# Shaping a nanobody against a YxiG family protein

The target, a YxiG family protein from Robertmurraya or possibly one domain of it: MENLNEKLGSLWASVIEKIDFNLMENSIRMNLKLTENGNVEYFEIAFKNVSSYYFLKNNGENRFSFYELEDGDYLELTSIDYFENGIGEISMNSSYEWTKEYYSSANFVIEIWSSLLLIEADIFELNKKTYTHLMKF

The starting binder, a 117-residue nanobody: DVQLVESGGGVVQPGGSLRLSCVASGYSVSTASSGWYRQAPGKEREKVAHISLAGVANYADSAKGRFTISRDESKNTVYLQMNSLRPEDTAAYYCRAFDVLGVNVYWGQGTLVTVSS

Backbone model:
Amino acid sequence: MENLNEKLGSLWASVIEKIDFNLMENSIRMNLKLTENGNVEYFEIAFKNVSSYYFLKNNGENRFSFYELEDGDYLELTSIDYFENGIGEISMNSSYEWTKEYYSSANFVIEIWSSLLLIEADIFELNKKTYTHLMKF
Amino acid sequence: DVQLVESGGGVVQPGGSLRLSCVASGYSVSTASSGWYRQAPGKEREKVAHISLAGVANYADSAKGRFTISRDESKNTVYLQMNSLRPEDTAAYYCRAFDVLGVNVYWGQGTLVTVSS
Repeated sequence: MENLNEKLGSLWASVIEKIDFNLMENSIRMNLKLTENGNVEYFEIAFKNVSSYYFLKNNGENRFSFYELEDGDYLELTSIDYFENGIGEISMNSSYEWTKEYYSSANFVIEIWSSLLLIEADIFELNKKTYTHLMKF
Repeated sequence: DVQLVESGGGVVQPGGSLRLSCVASGYSVSTASSGWYRQAPGKEREKVAHISLAGVANYADSAKGRFTISRDESKNTVYLQMNSLRPEDTAAYYCRAFDVLGVNVYWGQGTLVTVSS
């Protein structure tokens, strides 16, 4: 069986040149640039059939600490991992009863520097290669 | 508050082994991925090894099969075990962190590895 995490691991420390959230198509796409030993490679990745995602710019304690961009700042895909069984339930601890109907998991965990992007998706694409049936929870 | 202290470098003969350590403070190695980088004289800094949040290790082609990255959460330390060392591995080795905002990259002082006969 092909090991998705090994493929994902090869993308570490790439530059995110573009990220697109398309709610109408239930997709998230990223254009990546990876430089190693002076060689530049470009990758396109896509998450499809996205049922949920969660982005936290920083940890909870520092989520309101914003920083002015400087020349040369960029987004790094610091790591990306696939969790076949998901990372567990994500839900709200709230006194508002309507929040109890809104819960999910995540099977992709992405670090963008110290920021976290959680994605729940059934399909992943790396360039021309497609991986399906990824939600096994 | 983020500080990184690399150690374990030295002079070894080709085929030798060294174990590098990176002691982190100001963040937990268990809540972020970790990486080792190196810079040889006259060359740009290059990635060597990475361990993800899930514990998946990845290596540059030059390191595969010879180097092993690991972490010890109880000591807040990341290791690089280097075996079968070659003269081409001569470099200053650095571990990497970033500030709370994820924009600034912090490097330790580095630890020098010299492989020569």

The site combines a helix bearing the target's Asn5 and Gly9, strands carrying Thr78, Asp81, Phe83 and Glu111, and loop residues including Trp12, Asn58, Trp113 and Ser114. It offers both acidic groups to hydrogen-bond with and aromatic rings to lean against. The nanobody meets it with its three binding loops, CDR1 to CDR3, and part of its framework. Numbering is sequential along each chain, with no antibody scheme.

All structures and effects on binding here are computed, and none has been tested experimentally. Each variant is made from the parent, the best design up to that point, and compared with it.

## 1. Positions 33, 50, 96 and 101

With serine 33 to threonine, histidine 50 to glutamate, arginine 96 to lysine and leucine 101 to phenylalanine introduced, predicted affinity falls. The binder's His50, in CDR2, rests against the target's Trp12 and Ser79 and hydrogen-bonds to the backbone of Thr78. Glutamate keeps only Trp12 and brings a negative charge near the target's Glu111, a plausible liability.

The pose also shifts. Binder residue 33 loses its backbone bond to Glu111, residue 96 trades a salt bridge with Glu76 for one with Glu111, and residue 101 leaves Ser65. No swap can be blamed alone.

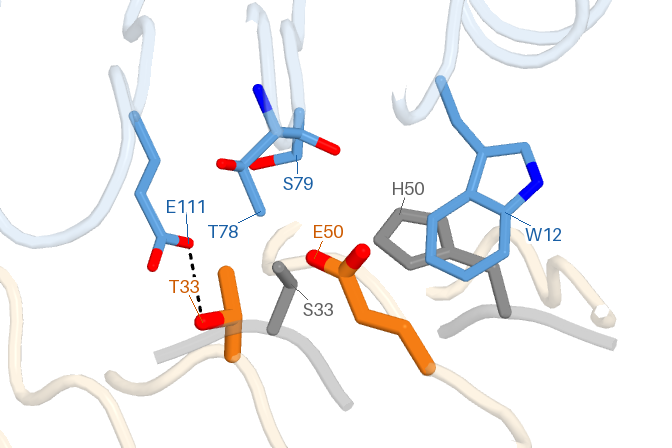
Histidine 50 to glutamate and serine 33 to threonine, with old side chains in gray, new ones in orange, and the target's Trp12, Thr78, Ser79 and Glu111 in blue. Throughout, dashed lines are the polar contacts of just the one model drawn; the discussion ignores those that don't recur across predictions.

## 2. Positions 33, 52, 98 and 101

Under serine 33 to arginine, serine 52 to aspartate, phenylalanine 98 to tyrosine and leucine 101 to glutamine, predicted binding is far worse. In the parent, these residues meet the target's Glu111, Asp81, Thr78 and Trp113, and Ser65, respectively. The variant has no reliable pose, so its contacts are unknown. One suspect is aspartate, which replaces a hydrogen-bond partner of Asp81 with a like charge.

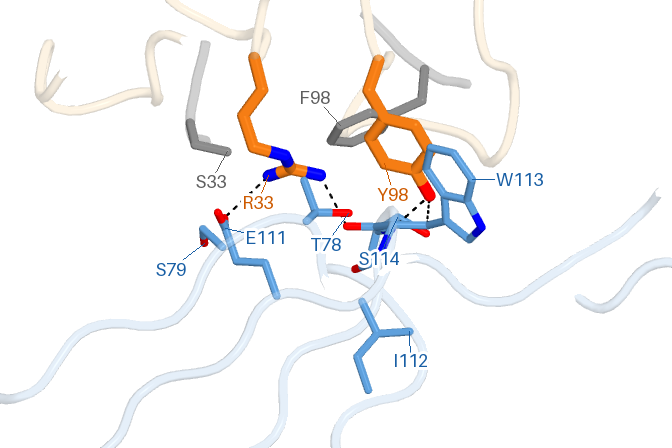
Phenylalanine 98 to tyrosine and serine 33 to arginine, with the target's Thr78, Glu111 and Trp113.

## 3. Position 31

Threonine 31 to leucine on the binder: predicted binding is about level with the parent. This CDR1 threonine only grazes the target's Glu111, and leucine finds no lasting contact. The extra hydrophobic surface apparently has nothing to bury itself against.

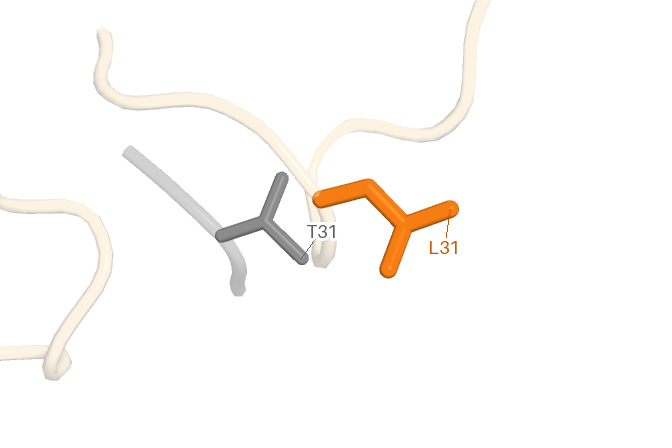
Threonine 31 to leucine, with no target residue near enough to draw.

## 4. Position 53

With leucine 53 to arginine introduced, predicted affinity holds steady. In CDR2, leucine lies against the target's Glu111. Arginine keeps that contact and adds a salt bridge, a backbone bond to Glu111 and a hydrogen bond to the backbone of Ser114. Meanwhile, the binder's Ser33 loses its backbone bond to Glu111. That loss, plus the cost of stripping water from charged groups, may cancel the gains. The swap is not kept.

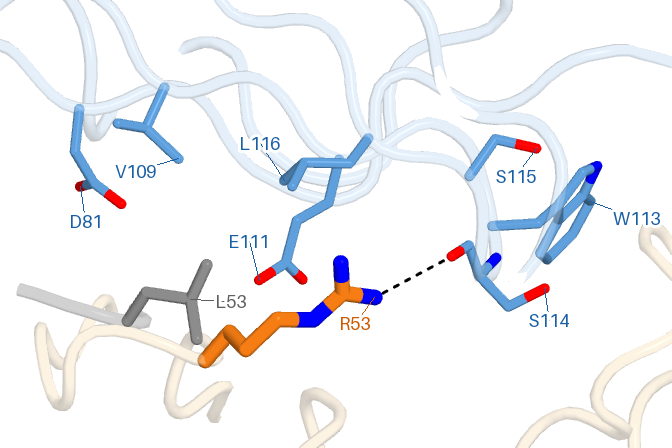
Leucine 53 to arginine, with the target's Asp81, Glu111 and Ser114.

## 5. Positions 33, 52, 98 and 100

Under serine 33 to alanine, serine 52 to tryptophan, phenylalanine 98 to valine and valine 100 to glycine, modeled binding is much worse, and no dependable pose emerges. The swaps remove the hydroxyls that bond to the target's Glu111 and Asp81, and shrink CDR3 side chains that cover its Thr78, Trp113 and Asn62. Tryptophan may also be too bulky, but these effects cannot be separated.

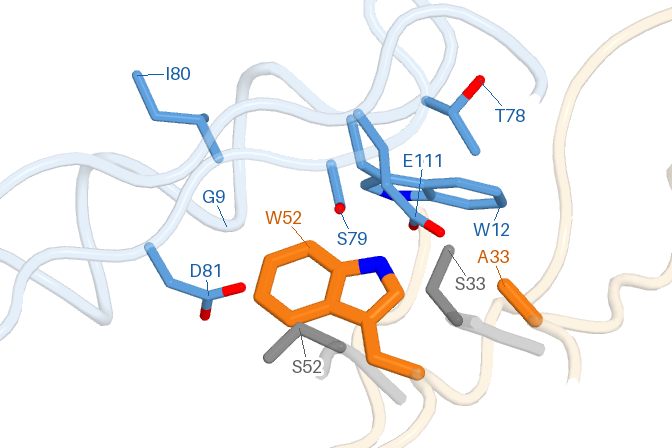
Serine 52 to tryptophan and serine 33 to alanine, with the target's Trp12, Asp81 and Glu111.

## 6. Positions 31, 52, 54 and 102

Threonine 31 to methionine, serine 52 to glycine, alanine 54 to glycine and glycine 102 to tryptophan on the binder: predicted binding is essentially flat. Residue 52 gives up its hydrogen bond to the target's Asp81. Residue 54 loses its packing against Asp81 and Phe83 but retains its backbone bond to Asp81. Neither large newcomer makes steady contact, and residue 102 loses its backbone bond to Ser114.

The pose shifts, and new hydrogen bonds from the binder's His50 to Glu111 and Asp61 to Asn37 may compensate. The hydroxyl at 52 is dispensable in this setting, though the parent stays.

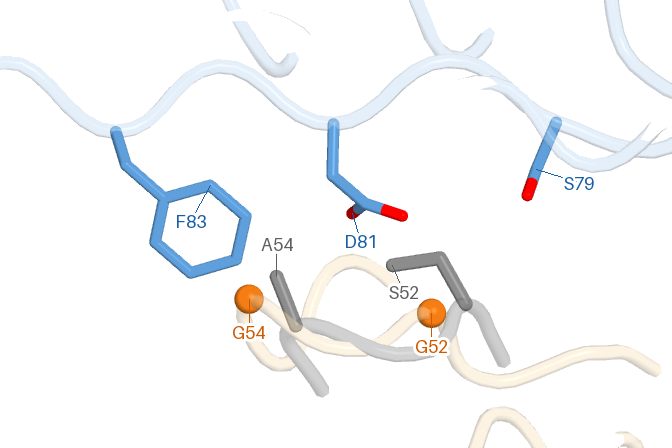
Alanine 54 to glycine and serine 52 to glycine, with the target's Ser79, Asp81 and Phe83.

## 7. Positions 52, 56, 96 and 103

With serine 52 to aspartate, valine 56 to leucine, arginine 96 to asparagine and valine 103 to isoleucine introduced, predicted affinity drops sharply. The pose is too uncertain to read. The valine swaps are conservative, at residues that brush the target's Asn5 and Asp81 or rest on Tyr67. The charge changes are likelier causes: aspartate again replaces a partner of Asp81, and asparagine cannot form arginine's salt bridge to Glu76.

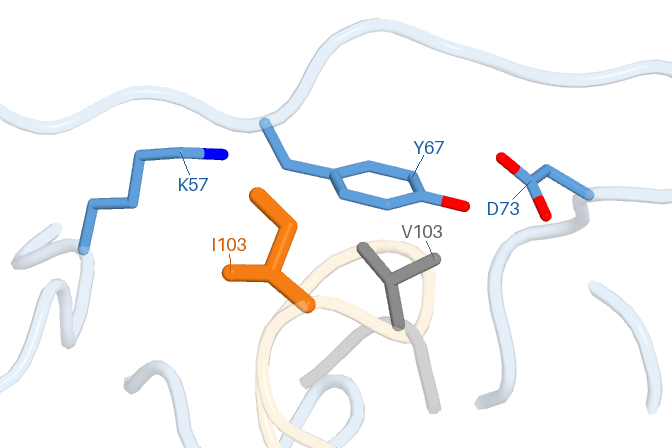
Valine 103 to isoleucine, with the target's Lys57, Tyr67 and Asp73.

## 8. Position 32

Under alanine 32 to serine, predicted binding is better, and this variant becomes the parent. Either side chain makes only glancing contact with the target's Glu111, so local contacts do not explain the gain. Farther away, the binder's Val100 gains packing against the target's Lys57, Asn58 and Tyr67, while the binder's Gly102 loses its bond to Ser114. The CDR1 hydroxyl may act indirectly, through how CDR3 settles.

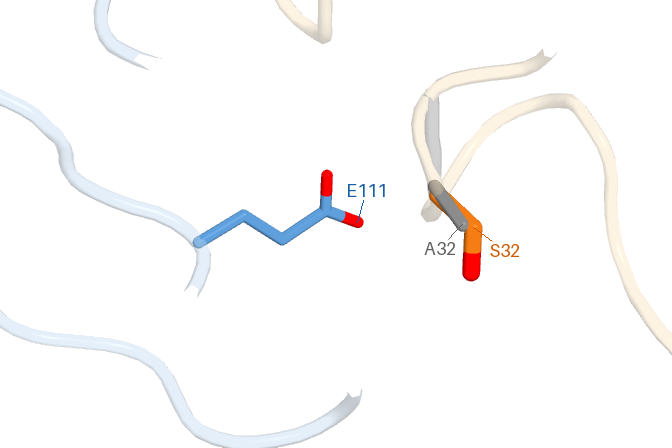
Alanine 32 to serine, beside the target's Glu111.

## 9. Position 99

Aspartate 99 to threonine on the binder: predicted binding is down against the new parent. This CDR3 aspartate skims the target's Tyr67, Trp113 and Ser114, while threonine skims only Ser114. Elsewhere, the binder's Tyr37 leaves Trp12, His50 loses its bond to Thr78, and Ser33 loses its backbone bond to Glu111, although Lys47 gains a salt bridge to Glu36. Aspartate may help shape the loop that seats the binder.

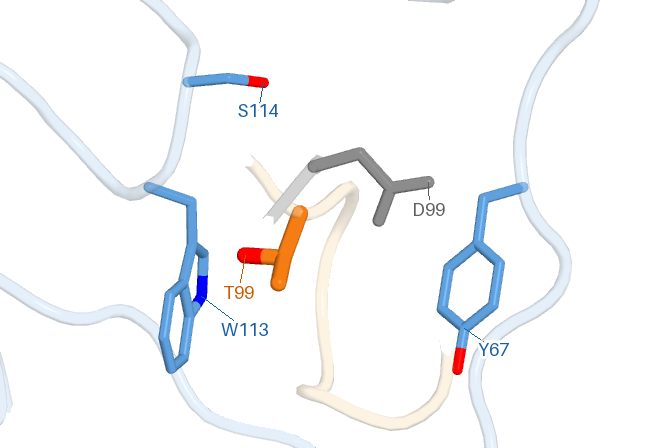
Aspartate 99 to threonine, with the target's Tyr67, Trp113 and Ser114.

## 10. Positions 33, 99, 101 and 103

With serine 33 to alanine, aspartate 99 to proline, leucine 101 to isoleucine and valine 103 to glutamine introduced, predicted affinity falls steeply. Parts of CDR3 look well placed. Proline forms backbone bonds with the target's Ser114, isoleucine reaches beyond Leu75 to Phe55, Ile112, Trp113 and Ser115, and glutamine stays on Tyr67.

However, binder residue 33 loses its hydrogen bonding to Glu111, Leu53 leaves that same glutamate, and Tyr37 leaves Trp12. These losses may outweigh the added packing.

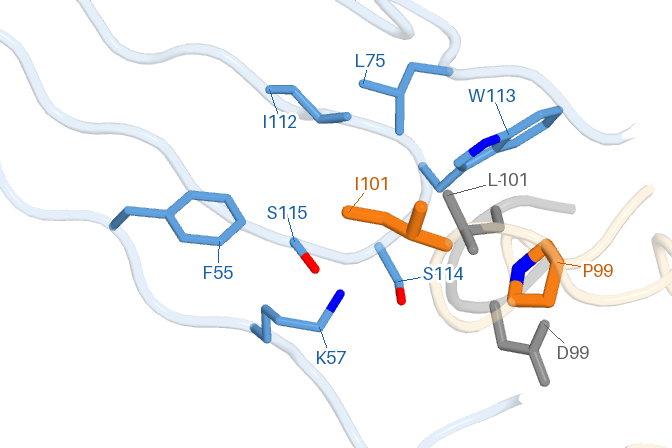
Leucine 101 to isoleucine and aspartate 99 to proline, with the target's Phe55, Leu75, Trp113 and Ser114.

## 11. Position 101

Under leucine 101 to phenylalanine, modeled binding is about the same. Leucine sits against the target's Leu75, whereas the ring lies on Ser65, Phe66 and Tyr67. This part of CDR3 seems to exchange one patch for a comparable one, and leucine stays.

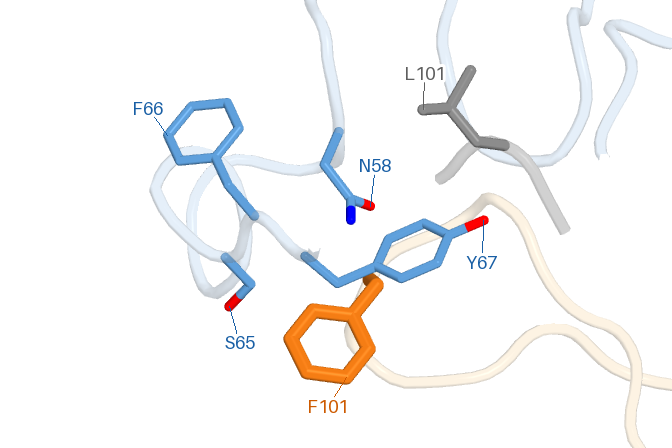
Leucine 101 to phenylalanine near the target's Ser65, Phe66 and Tyr67, with the old binder laid onto the new pose.

## 12. Positions 57, 59, 102 and 104

Alanine 57 to threonine, tyrosine 59 to histidine, glycine 102 to threonine and asparagine 104 to aspartate on the binder: predicted binding is up, and all four swaps carry forward. Residue 104, which only brushed the target's Tyr67, now hydrogen-bonds to the target's Asn58, whose amide suits a carboxylate partner. His59 grazes Trp12, and neither threonine makes steady contact.

The pose shifts too. In the binder's framework, Tyr37 moves from Trp12 to Trp113, and Lys47 trades its bond to the Trp12 backbone for contact with Ala13 and a salt bridge to Glu36. The credit belongs to the set.

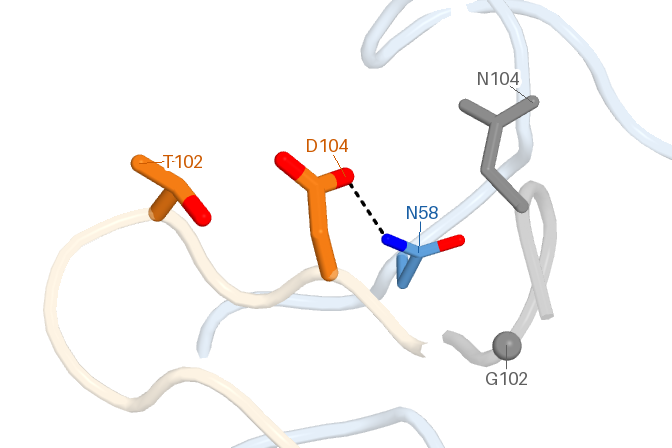
Asparagine 104 to aspartate and glycine 102 to threonine near the target's Asn58, with the old binder laid onto the new pose.

## 13. Position 52

With serine 52 to glutamate introduced, predicted affinity plunges. Serine hydrogen-bonds to the target's Asp81, while glutamate places a negative charge beside it. Since glycine was tolerated in variant 6, repulsion and perhaps crowding explain this better than the missing hydroxyl. The result also strengthens the suspicion against aspartate in variants 2 and 7.

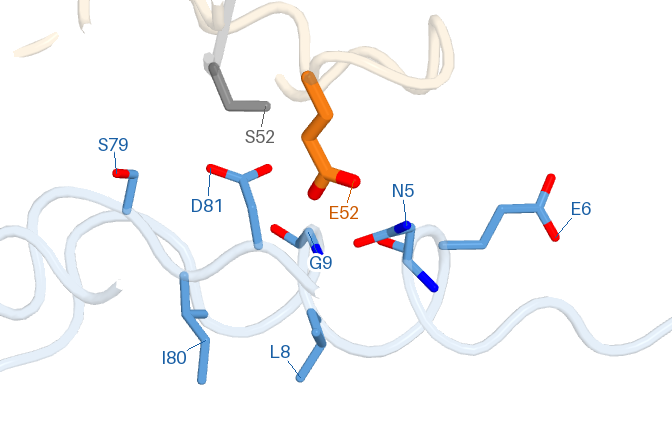
Serine 52 to glutamate, with the target's Asn5, Gly9, Ser79 and Asp81.

## 14. Position 58

Under asparagine 58 to serine, predicted binding is essentially unaffected. Both versions of this CDR2 residue hydrogen-bond to the backbone of the target's Gly9 and touch Trp12, though serine loses the packing against Gly9. A smaller hydrogen-bond donor seems sufficient, but offers no reason to change the parent.

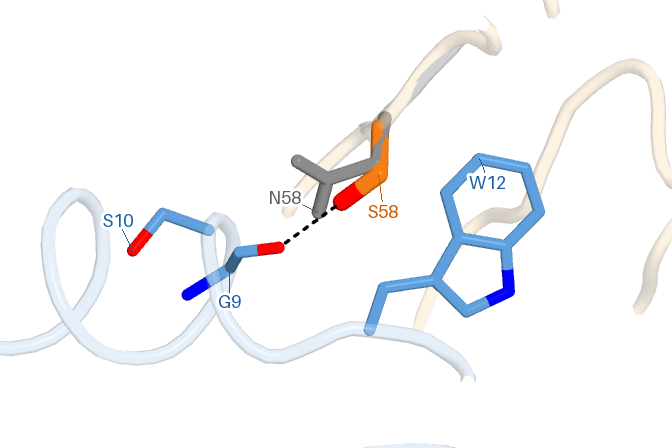
Asparagine 58 to serine, with the target's Gly9, Ser10 and Trp12.

## 15. Positions 52, 96, 98 and 104

Serine 52 to glutamate, arginine 96 to lysine, phenylalanine 98 to leucine and aspartate 104 to glutamate on the binder: predicted binding is far below the parent, with no trustworthy pose. The parent's Arg96 pairs with the target's Glu111 and engages Trp113, Phe98 covers Glu111 and Ser114 through Leu116, and Asp104 bonds to Asn58. Glutamate 52 is highly damaging alone, so this variant says little about the other swaps.

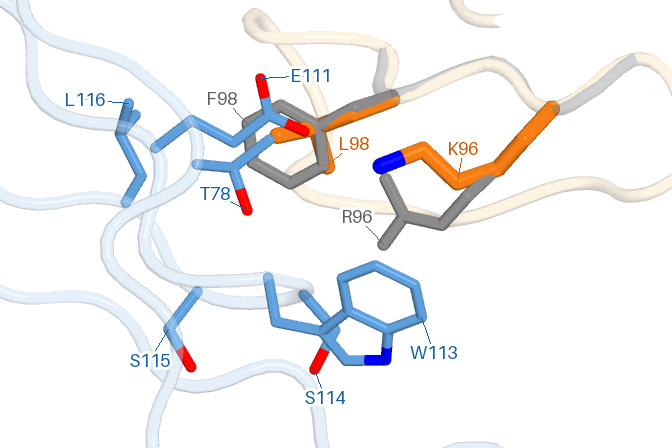
Phenylalanine 98 to leucine and arginine 96 to lysine near the target's Glu111, Trp113 and Leu116, with the variant laid onto the parent's pose.

## 16. Position 105

With valine 105 to tryptophan introduced, predicted affinity declines. Both side chains rest against the target's Ser114, so the large ring gains no new partner. It may fit awkwardly at this end of CDR3, but the contacts do not show why it does worse.

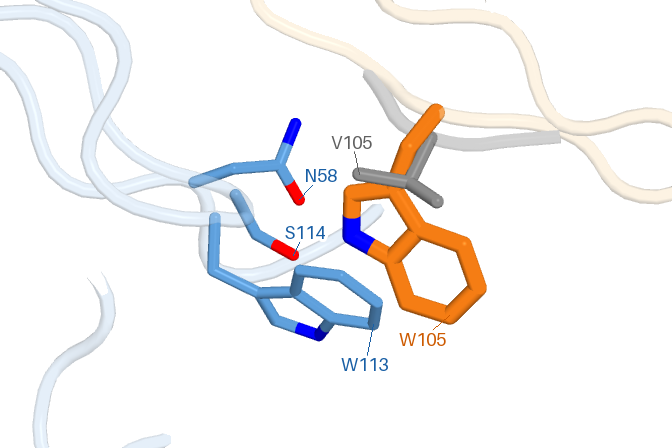
Valine 105 to tryptophan, with the target's Asn58, Trp113 and Ser114.

## What this target wants

The best design is variant 12: DVQLVESGGGVVQPGGSLRLSCVASGYSVSTSSSGWYRQAPGKEREKVAHISLAGVTNHADSAKGRFTISRDESKNTVYLQMNSLRPEDTAAYYCRAFDVLTVDVYWGQGTLVTVSS

It carries Ser32, Thr57, His59, Thr102 and Asp104. Its modeled interface is confident, and its predicted binding is far better than that of the starting nanobody.

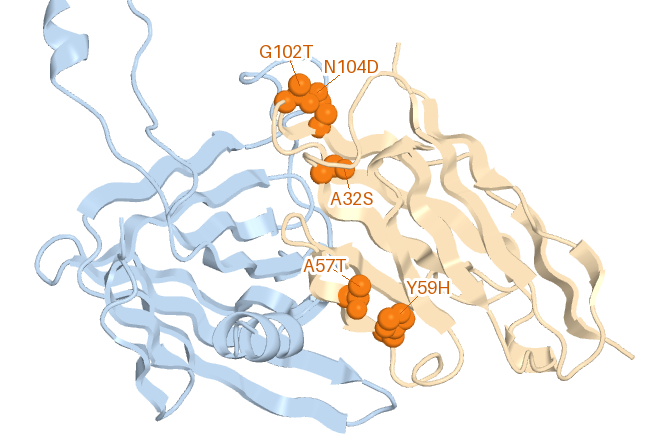
The final complex, with the target in pale blue, the binder in pale orange and the side chains that differ from the start as orange spheres.

The predictions favor hydrogen-bonding or positive partners for the target's acids. The binder's Ser33, His50 and Arg96 surround Glu111, while Ser52 and the backbones of Leu53 and Ala54 hold Asp81. A small polar residue at binder position 58 serves the Gly9 backbone, and the framework's Lys47 pairs with Glu36.

Around these polar contacts, the favored design uses aromatic and compact hydrophobic side chains. The binder's Tyr37 and Trp107 rest on Trp113, and Phe98, Val100 and Val103 gather on Leu116, with Val105 on Ser114. Most of these were never changed alone, so their individual importance is inferred.

The predictions also favor serine at 32, aspartate at 99, and the set of swaps that includes Asp104, which bonds to the target's Asn58. Extra bulk at 31 or 101 and a positive charge at 53 bring no expected gain. The swaps to avoid are tryptophan at 105, threonine at 99, possibly an acid at 50, and above all an acid at 52, next to the target's Asp81.